# HypA minibinder, swap by swap: side chains against a methionine-rich face

The target is HypA, a hydrogenase expression protein from Bacteroidota.

Target sequence: MDIKQFLFSLPDKVAPEAVEGLSTLFHFDIADAGLFTVKLDNGKFDVSEGLTGEATCKVTSSAEVLEKLLSKELNPMMAMMTGKLKISNVGEMLKYAKMFGLM

Starting binder, the first baseline: NKEEEIEELIDLLSEMMQEVEEAIENDEELDFNIKDFETLFKELKEYFSENEEYSDVVEDEEDKFEKILRKLKRKKKKQ

Co-folded model of the target and the binder:
């Protein structure tokens, strides 16, 4: 699986009405895949390379771990408990977990 | 549907707790952080509190969580 392609495809997979009125900014720091910013701002859904802006939630993992999470081969809660997935704001992540394919 | 999301989260939590309990019973090494486990459960409990319909299920999961936590603390002291 290509992590960059997955993240950049999210704006095309999510219905515009599902993100209307939402405001959040996620940083993804994925070892061996890169750094990414996912921004939702009042109907705008933007994905870019690099860590820009001020993140509401930071997500850290390896590419292998994230691939297993997205393919449902690894339980995300087990990954968090074992330190393979680090999430700086679990409450914010829970709001968007399904959109990111982590649920 | 928020109810479907809550049910899926509960299933994931139950699966994780079962895997941890089985590893403890089989005396397997788990590279994990007890504080991260407690933090995760606290965040999930707060998330579920928005829907009182699941209060019995949340209570059941909390009982399982506390039981596992005690087993983890005992195992860590032996090592």
């Amino acid at each position: 699986m290509d992590i960059k392609q997955f993240l950049f495809s999210l704006p095309d997979k999510v219905a515009p009405e599902a993100v209307e009125g939402l405001s959040t900014l996620f940083h993804f720091d994925i070892a061996d895949a890169g750094l990414f910013t996912v921004k939702l701002d009042n109907g705008k859904f933007d994905v870019s390379e690099g860590l820009t802006g001020e993140a509401t939630c930071k997500v850290t993992s390896s590419a292998e771990v994230l691939e297993k999470l997205l393919s449902k081969e690894l339980n995300p809660m087990m990954a968090m408990m074992t330190g393979k997935l680090k999430i700086s704001n679990v409450g914010e992540m829970l709001k968007y977990a399904k959109m990111f394919g982590l649920m | 549907n928020k109810e479907e999301e809550i049910e899926e989260l509960i299933d994931l939590l139950s699966e994780m707790m079962q895997e941890v309990e089985e590893a403890i019973e089989n005396d397997e090494e788990l590279d994990f952080n007890i504080k991260d486990f407690e933090t995760l459960f606290k965040e999930l409990k707060e998330y579920f509190s928005e829907n009182e319909e699941y209060s019995d299920v949340v209570e059941d999961e909390e009982d399982k969580f506390e039981k596992i936590l005690r087993k983890l603390k005992r195992k860590k002291k032996k090592q």

Every structure, contact and ranking below is computed; none of it has been measured in a lab.

## Round 1: Leu44Val

Leu44 sits on the binder's second helix, where it rests against the target's Met77 and Leu94. The swap keeps the side chain greasy but shortens it.

The variant scores level with the baseline, which stays in place. Val44 only grazes target Val90 and Leu94, and Met77 is out of its reach. On the first helix, binder Met16 picks up contacts with target Asn75 and Pro76 while Glu5 lets go of Lys98 and Met103. Those shifts may offset the smaller side chain.

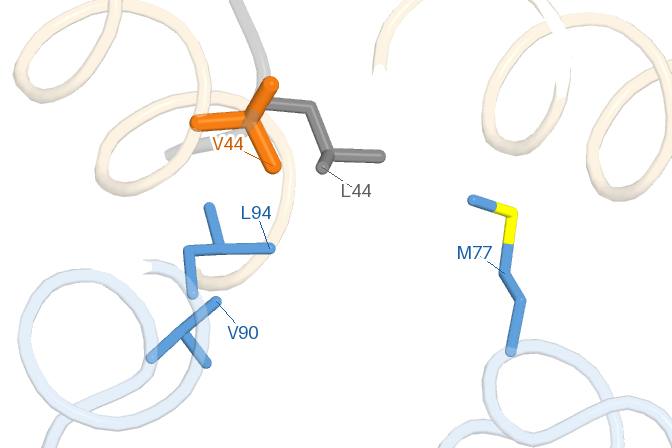
Leu44Val up close, with the old side chain in gray, the new one in orange and target residues Met77, Val90 and Leu94 in blue. Each close-up shows one of several predicted models, with close polar atoms joined by dashes; the text counts only contacts that most of the models share.

## Round 2: Glu43Gln + Leu44Tyr

These neighbors are on the second helix. Glu43 lies against target Val90, and Leu44 again covers Met77 and Leu94. One swap removes a negative charge; the other puts in a bulky aromatic ring with a polar end.

The pair ranks worse, so the baseline holds. Gln43 keeps its Val90 contact, but Tyr44 has no lasting contact with the target, and binder Leu12 and Leu13 both lose Met77. The larger ring probably fits poorly where leucine sat, though the two swaps were not tested apart.

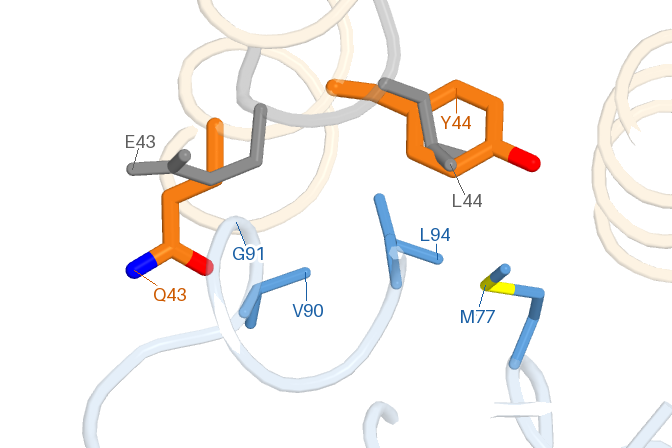
Glu43Gln + Leu44Tyr, shown with target residues Met77, Val90, Gly91 and Leu94.

## Round 3: Leu12Ala + Leu13Met

Both positions are on the first helix. Leu12 touches target Pro76 and Met77, and its backbone hydrogen-bonds to Asn75. Leu13 also covers Met77. Here one side chain shrinks and the other becomes longer and more flexible.

This design scores below the baseline and is dropped. Ala12 keeps the backbone hydrogen bond and Met77 but gives up Pro76, while Met13 has only a marginal hold on Met77. Lost greasy surface is a plausible reason, with the blame unassigned between the two.

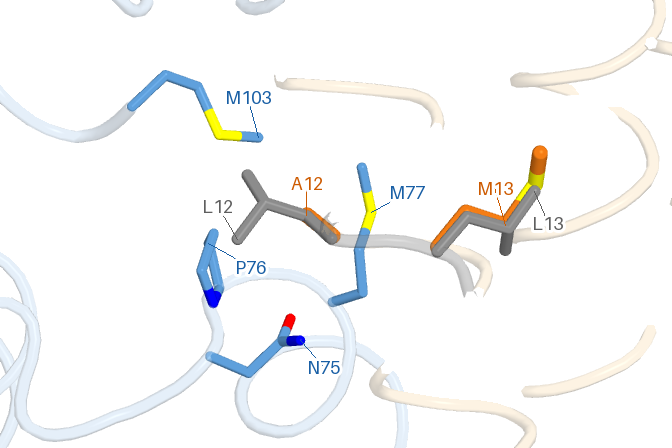
Leu12Ala + Leu13Met, with target residues Asn75, Pro76, Met77 and Met103.

## Round 4: Asp31Leu + Leu40Phe

Asp31 is in the loop between the helices and just reaches target Thr82. Leu40, on the second helix, presses on Met77 and Met80. Both swaps add greasy character, and the second also adds an aromatic ring.

The predicted loss is large, and the baseline is unchanged. The model gives no trustworthy placement for this variant, so there are no new contacts to read. Phenylalanine may be too bulky for leucine's place between the methionines, but the loop swap could be just as responsible.

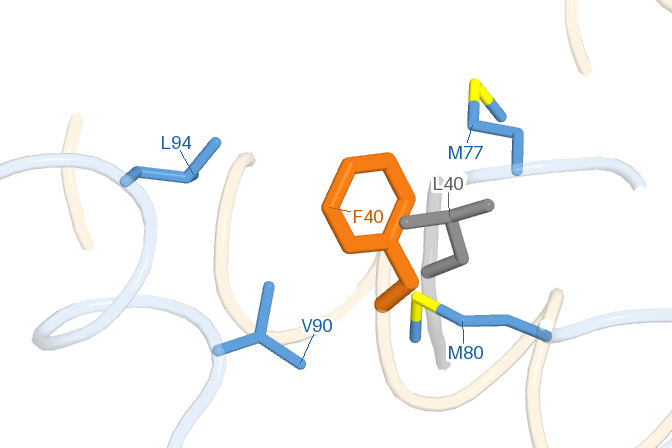
Leu40Phe, with target residues Met77, Met80, Val90 and Leu94.

## Round 5: Leu9Val + Met16Ala

Both residues are on the first helix. Leu9 contacts target Met77, Leu94 and Met103; Met16 contacts Met77, Met78 and Met81. Each swap trims a greasy side chain.

The pair ranks better than the baseline and replaces it. Val9 keeps Leu94 and Met103, and Ala16 still touches all three methionines. Binder Met17 now reaches Met81, and Asp36 forms a salt bridge with target Lys86, although Leu12 and Leu13 lose Met77. Smaller side chains may let the helix sit more comfortably against the bulky methionines; which swap matters more is unknown.

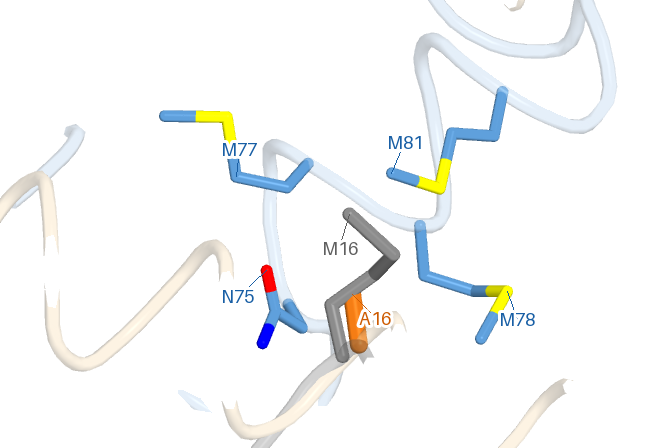
Met16Ala, with target residues Asn75, Met77, Met78 and Met81.

## Round 6: Glu15Tyr + Glu19Ala

On the first helix, Glu15 brushes target Asn75 and Glu19 lies along Met78. Both swaps remove a negative charge, one adding a large ring and the other leaving a small stub.

The result ranks far lower, and the round 5 design remains the baseline. Tyr15 does no more than brush Asn75, as before. Ala19 loses Met78, and binder Met17 loses Met81. Alanine is probably too short to replace glutamate's contact, but that alone may not account for so large a drop.

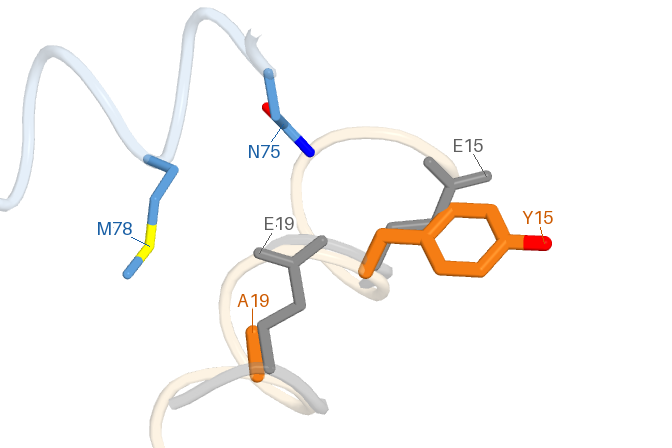
Glu15Tyr + Glu19Ala, with target residues Asn75 and Met78.

## Round 7: Phe37Tyr

Phe37 starts the second helix's contact with the target, lying against Met81. The swap keeps the ring and adds a hydroxyl.

There is no real change in predicted rank, so the baseline stays. Tyr37 covers Met81 just as Phe37 did, while binder Glu5 loses Lys98 and Met17 loses Met81. The shared aromatic ring likely explains the similar result.

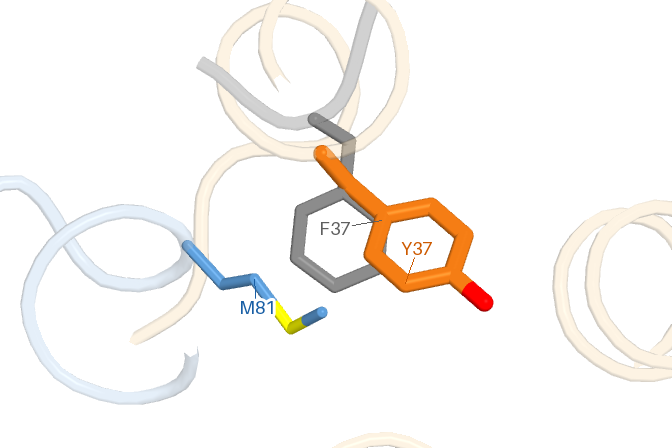
Phe37Tyr, with target residue Met81.

## Round 8: Asp31Lys + Tyr47Phe

Asp31, in the loop, grazes target Thr82. Tyr47, on the second helix, rests on Leu94. One swap reverses a charge; the other strips a hydroxyl from a ring.

The variant scores on par with the baseline, which is kept. Lys31 grazes Thr82 as aspartate did, and Phe47 touches Gly91 as well as Leu94. Since residue 31 has so little contact, its charge may matter little here.

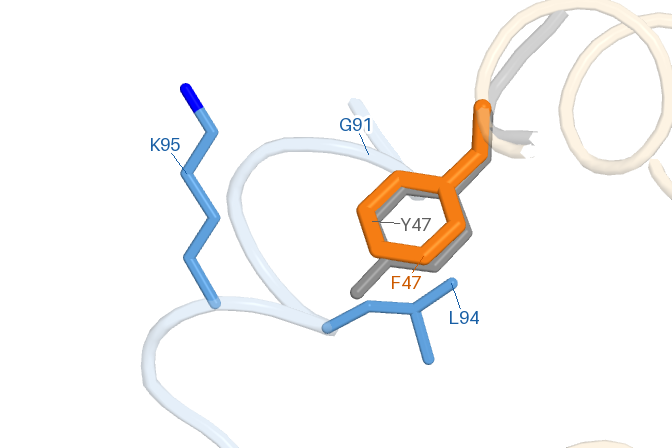
Tyr47Phe, with target residues Gly91, Leu94 and Lys95.

## Round 9: Phe37Asn

Position 37 comes up again, with Phe37 against target Met81. This time the ring gives way to a small, polar side chain.

The model predicts a gain, and this design becomes the baseline. Asn37 still touches Met81, and its side chain also hydrogen-bonds to that residue's backbone. Elsewhere, binder Leu40 trades Met77 for Val90, Ala16 loses Met81, and Asn33 loses a backbone hydrogen bond to Met81. The new polar contact is a reasonable explanation for the gain.

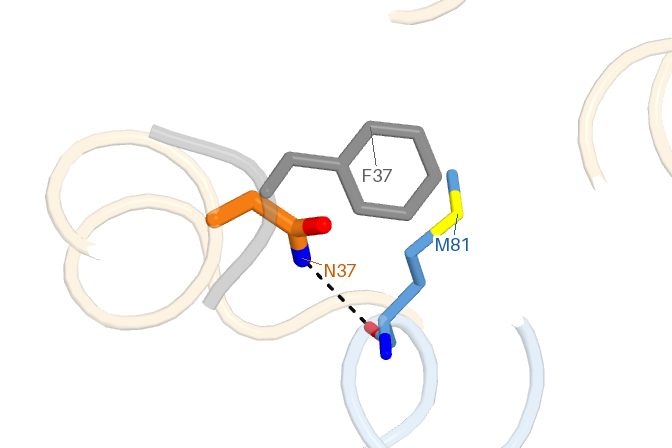
Phe37Asn, with target residue Met81.

## Round 10: Tyr47Phe + Ser49Ala

Tyr47 lies on target Leu94. Ser49, further along the second helix, has no lasting contact with the target. Both swaps remove a hydroxyl.

Predicted rank barely moves, and the baseline stands. Phe47 contacts Gly91 and Leu94, Ala49 remains off the interface, and binder Leu13 gains Met77. The aromatic ring at 47 seems to do the work with or without its hydroxyl.

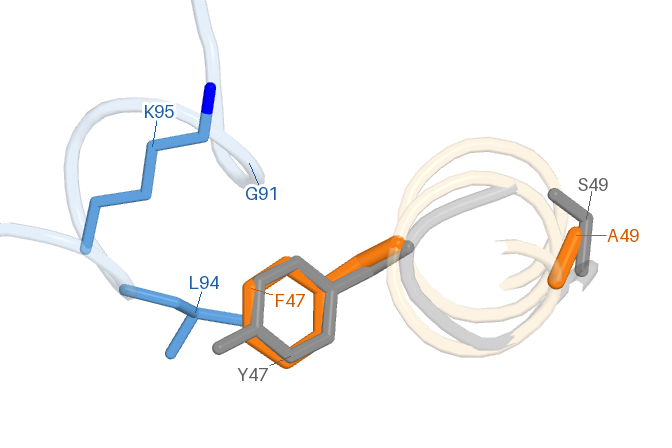
Tyr47Phe + Ser49Ala, with target residues Gly91, Leu94 and Lys95.

## Round 11: Tyr47Phe

Now the ring swap is on its own, again starting from Tyr47 against target Leu94.

It ranks neither higher nor lower in any meaningful way, so Tyr47 stays. Phe47 holds the same Leu94 contact. That fits a greasy contact made mainly by the ring.

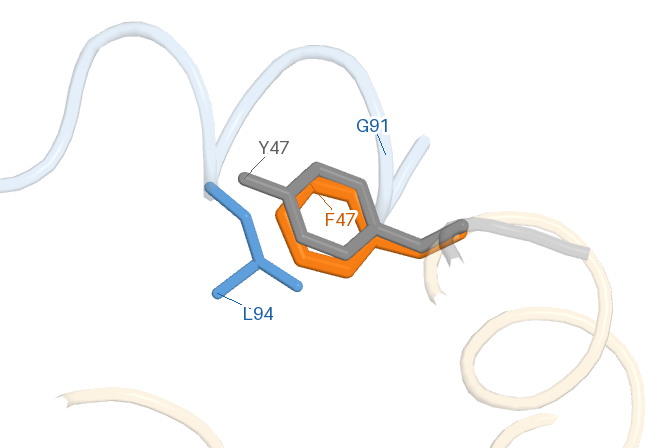
Tyr47Phe alone, with target residues Gly91 and Leu94.

## Round 12: Lys2Met + Asp11Arg

Both residues are on the first helix, and neither has a lasting contact with the target. Lysine gives way to a greasy side chain, and a negative charge becomes a positive one.

The pair scores above the baseline and takes its place. Met2 and Arg11 stay clear of the target too. Binder Leu13 gains Met77, while Glu8 loses a salt bridge with Lys98. These contacts don't clearly explain the gain, nor do they show which swap earns it.

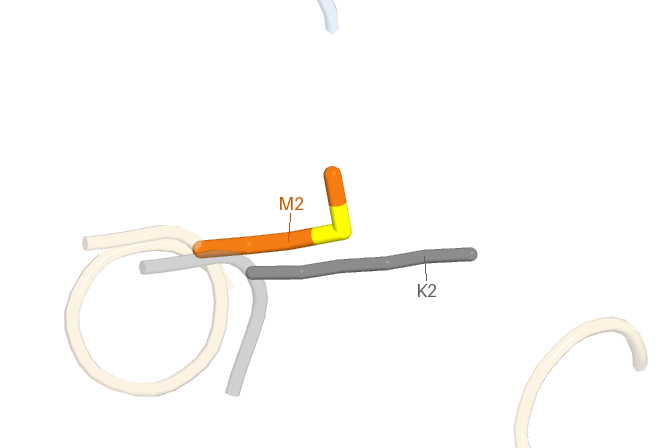
Lys2Met, with no target residue close enough to be drawn.

## Round 13: Asn1Ser

Asn1 is at the binder's loose front end, away from the target. One small polar residue replaces another.

The score is essentially unchanged, and the baseline keeps Asn1. Ser1 doesn't touch the target either, so a neutral result is unsurprising.

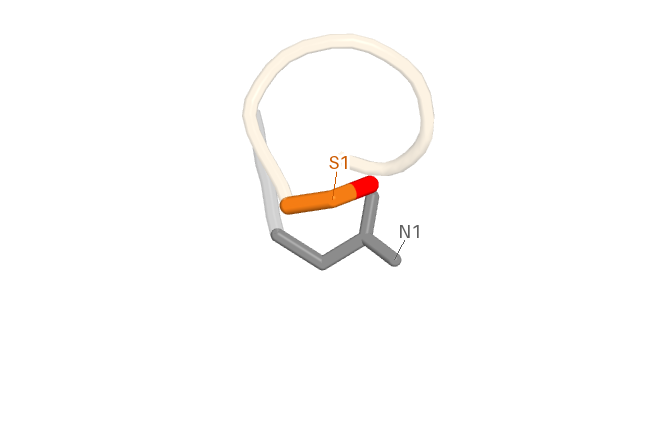
Asn1Ser, with no target residue close enough to be drawn.

## Round 14: Glu5Lys + Ala16Lys

On the first helix, Glu5 contacts target Lys98, and Ala16 sits against Met77 and Met78. Both become long and positively charged.

This variant falls far below the baseline and is discarded. Its placement can't be trusted, so any reason must come from the old contacts: Lys5 would put like charge near Lys98, and Lys16 would bring charge to a greasy spot. Either could hurt.

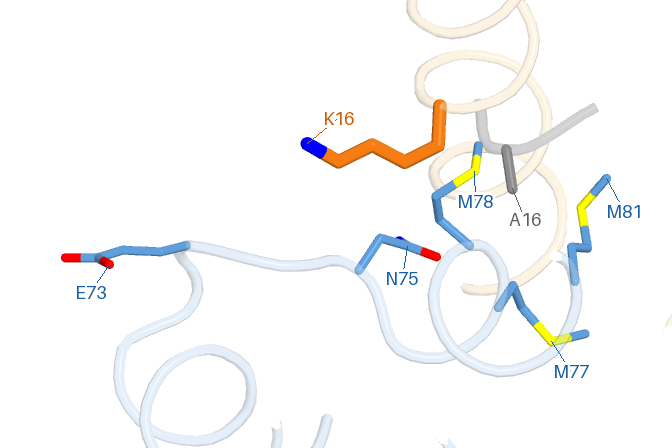
Ala16Lys, with target residues Glu73, Asn75, Met77, Met78 and Met81.

## Round 15: Leu12Val + Asn37Met

Leu12 touches target Asn75, Pro76 and Met103, with its backbone hydrogen-bonded to Asn75. Asn37 contacts Met81 and hydrogen-bonds to its backbone. The first swap is a modest trim; the second trades polarity for a greasy chain.

The two designs rank about equal, and the baseline is retained. Val12 keeps the backbone hydrogen bond, Pro76 and Met103, and adds Met77. Met37 still covers Met81 but without the hydrogen bond. Greasy contact may compensate for that loss, since binder Phe32 and Val20 also gain contacts.

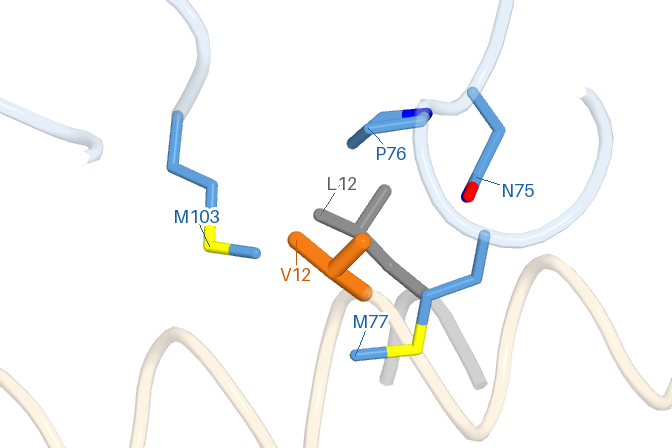
Leu12Val, with target residues Asn75, Pro76, Met77 and Met103.

## Round 16: Asp31Tyr + Tyr47His

Asp31 grazes target Met81 and Thr82 from the loop, and Tyr47 rests on Leu94. The loop gains a ring, while position 47 changes to a smaller, more polar one.

No clear predicted gain or loss follows, and the baseline is kept. Tyr31 touches the same two residues just as lightly, and His47 stays on Leu94. Binder Phe65 gains Met81, while Leu13 loses Met77 and Leu40 loses Met81. Keeping a ring on Leu94 may be enough.

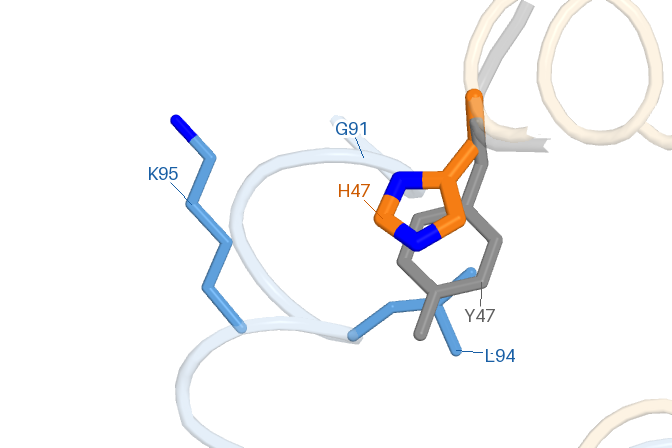
Tyr47His, with target residues Gly91, Leu94 and Lys95.

## The final design

The best design is the one from round 12, carrying Leu9Val, Met16Ala, Phe37Asn, Lys2Met and Asp11Arg. It ranks far better than the start, with a confidently modelled interface.

Final binder: NMEEEIEEVIRLLSEAMQEVEEAIENDEELDFNIKDNETLFKELKEYFSENEEYSDVVEDEEDKFEKILRKLKRKKKKQ

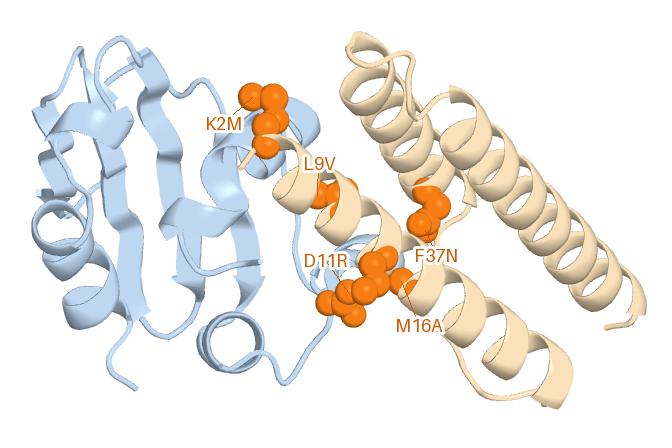
The whole final complex, with the target in pale blue, the binder in pale orange and the side chains that differ from the start as orange spheres.

## What this target wants from a binder

The predictions favor two helices laying greasy side chains over the target's methionines, Leu94 and Val90. On the first helix, position 12 suits leucine or valine, while alanine there ranks worse alongside Leu13Met. Positions 9 and 16 favor trimmed residues, valine and alanine, though these were tested only together.

On the second helix, position 44 tolerates leucine or valine; tyrosine ranks worse, but with Glu43Gln beside it. Leucine is the safer choice at 40, given the large loss when Leu40Phe and Asp31Leu came together. Position 47 accepts tyrosine, phenylalanine or probably histidine. Position 37 favors asparagine over phenylalanine or tyrosine, yet methionine ranks level with it when paired with Leu12Val, so the hydrogen bond looks helpful rather than essential.

Glutamate is worth keeping at 5, near target Lys98, and at 19, against Met78. The predictions warn against lysine at 5 and 16 together, and against the Glu15Tyr and Glu19Ala pair. Finally, Lys2Met and Asp11Arg show that swaps away from the interface can change the predicted rank for reasons the contacts don't reveal.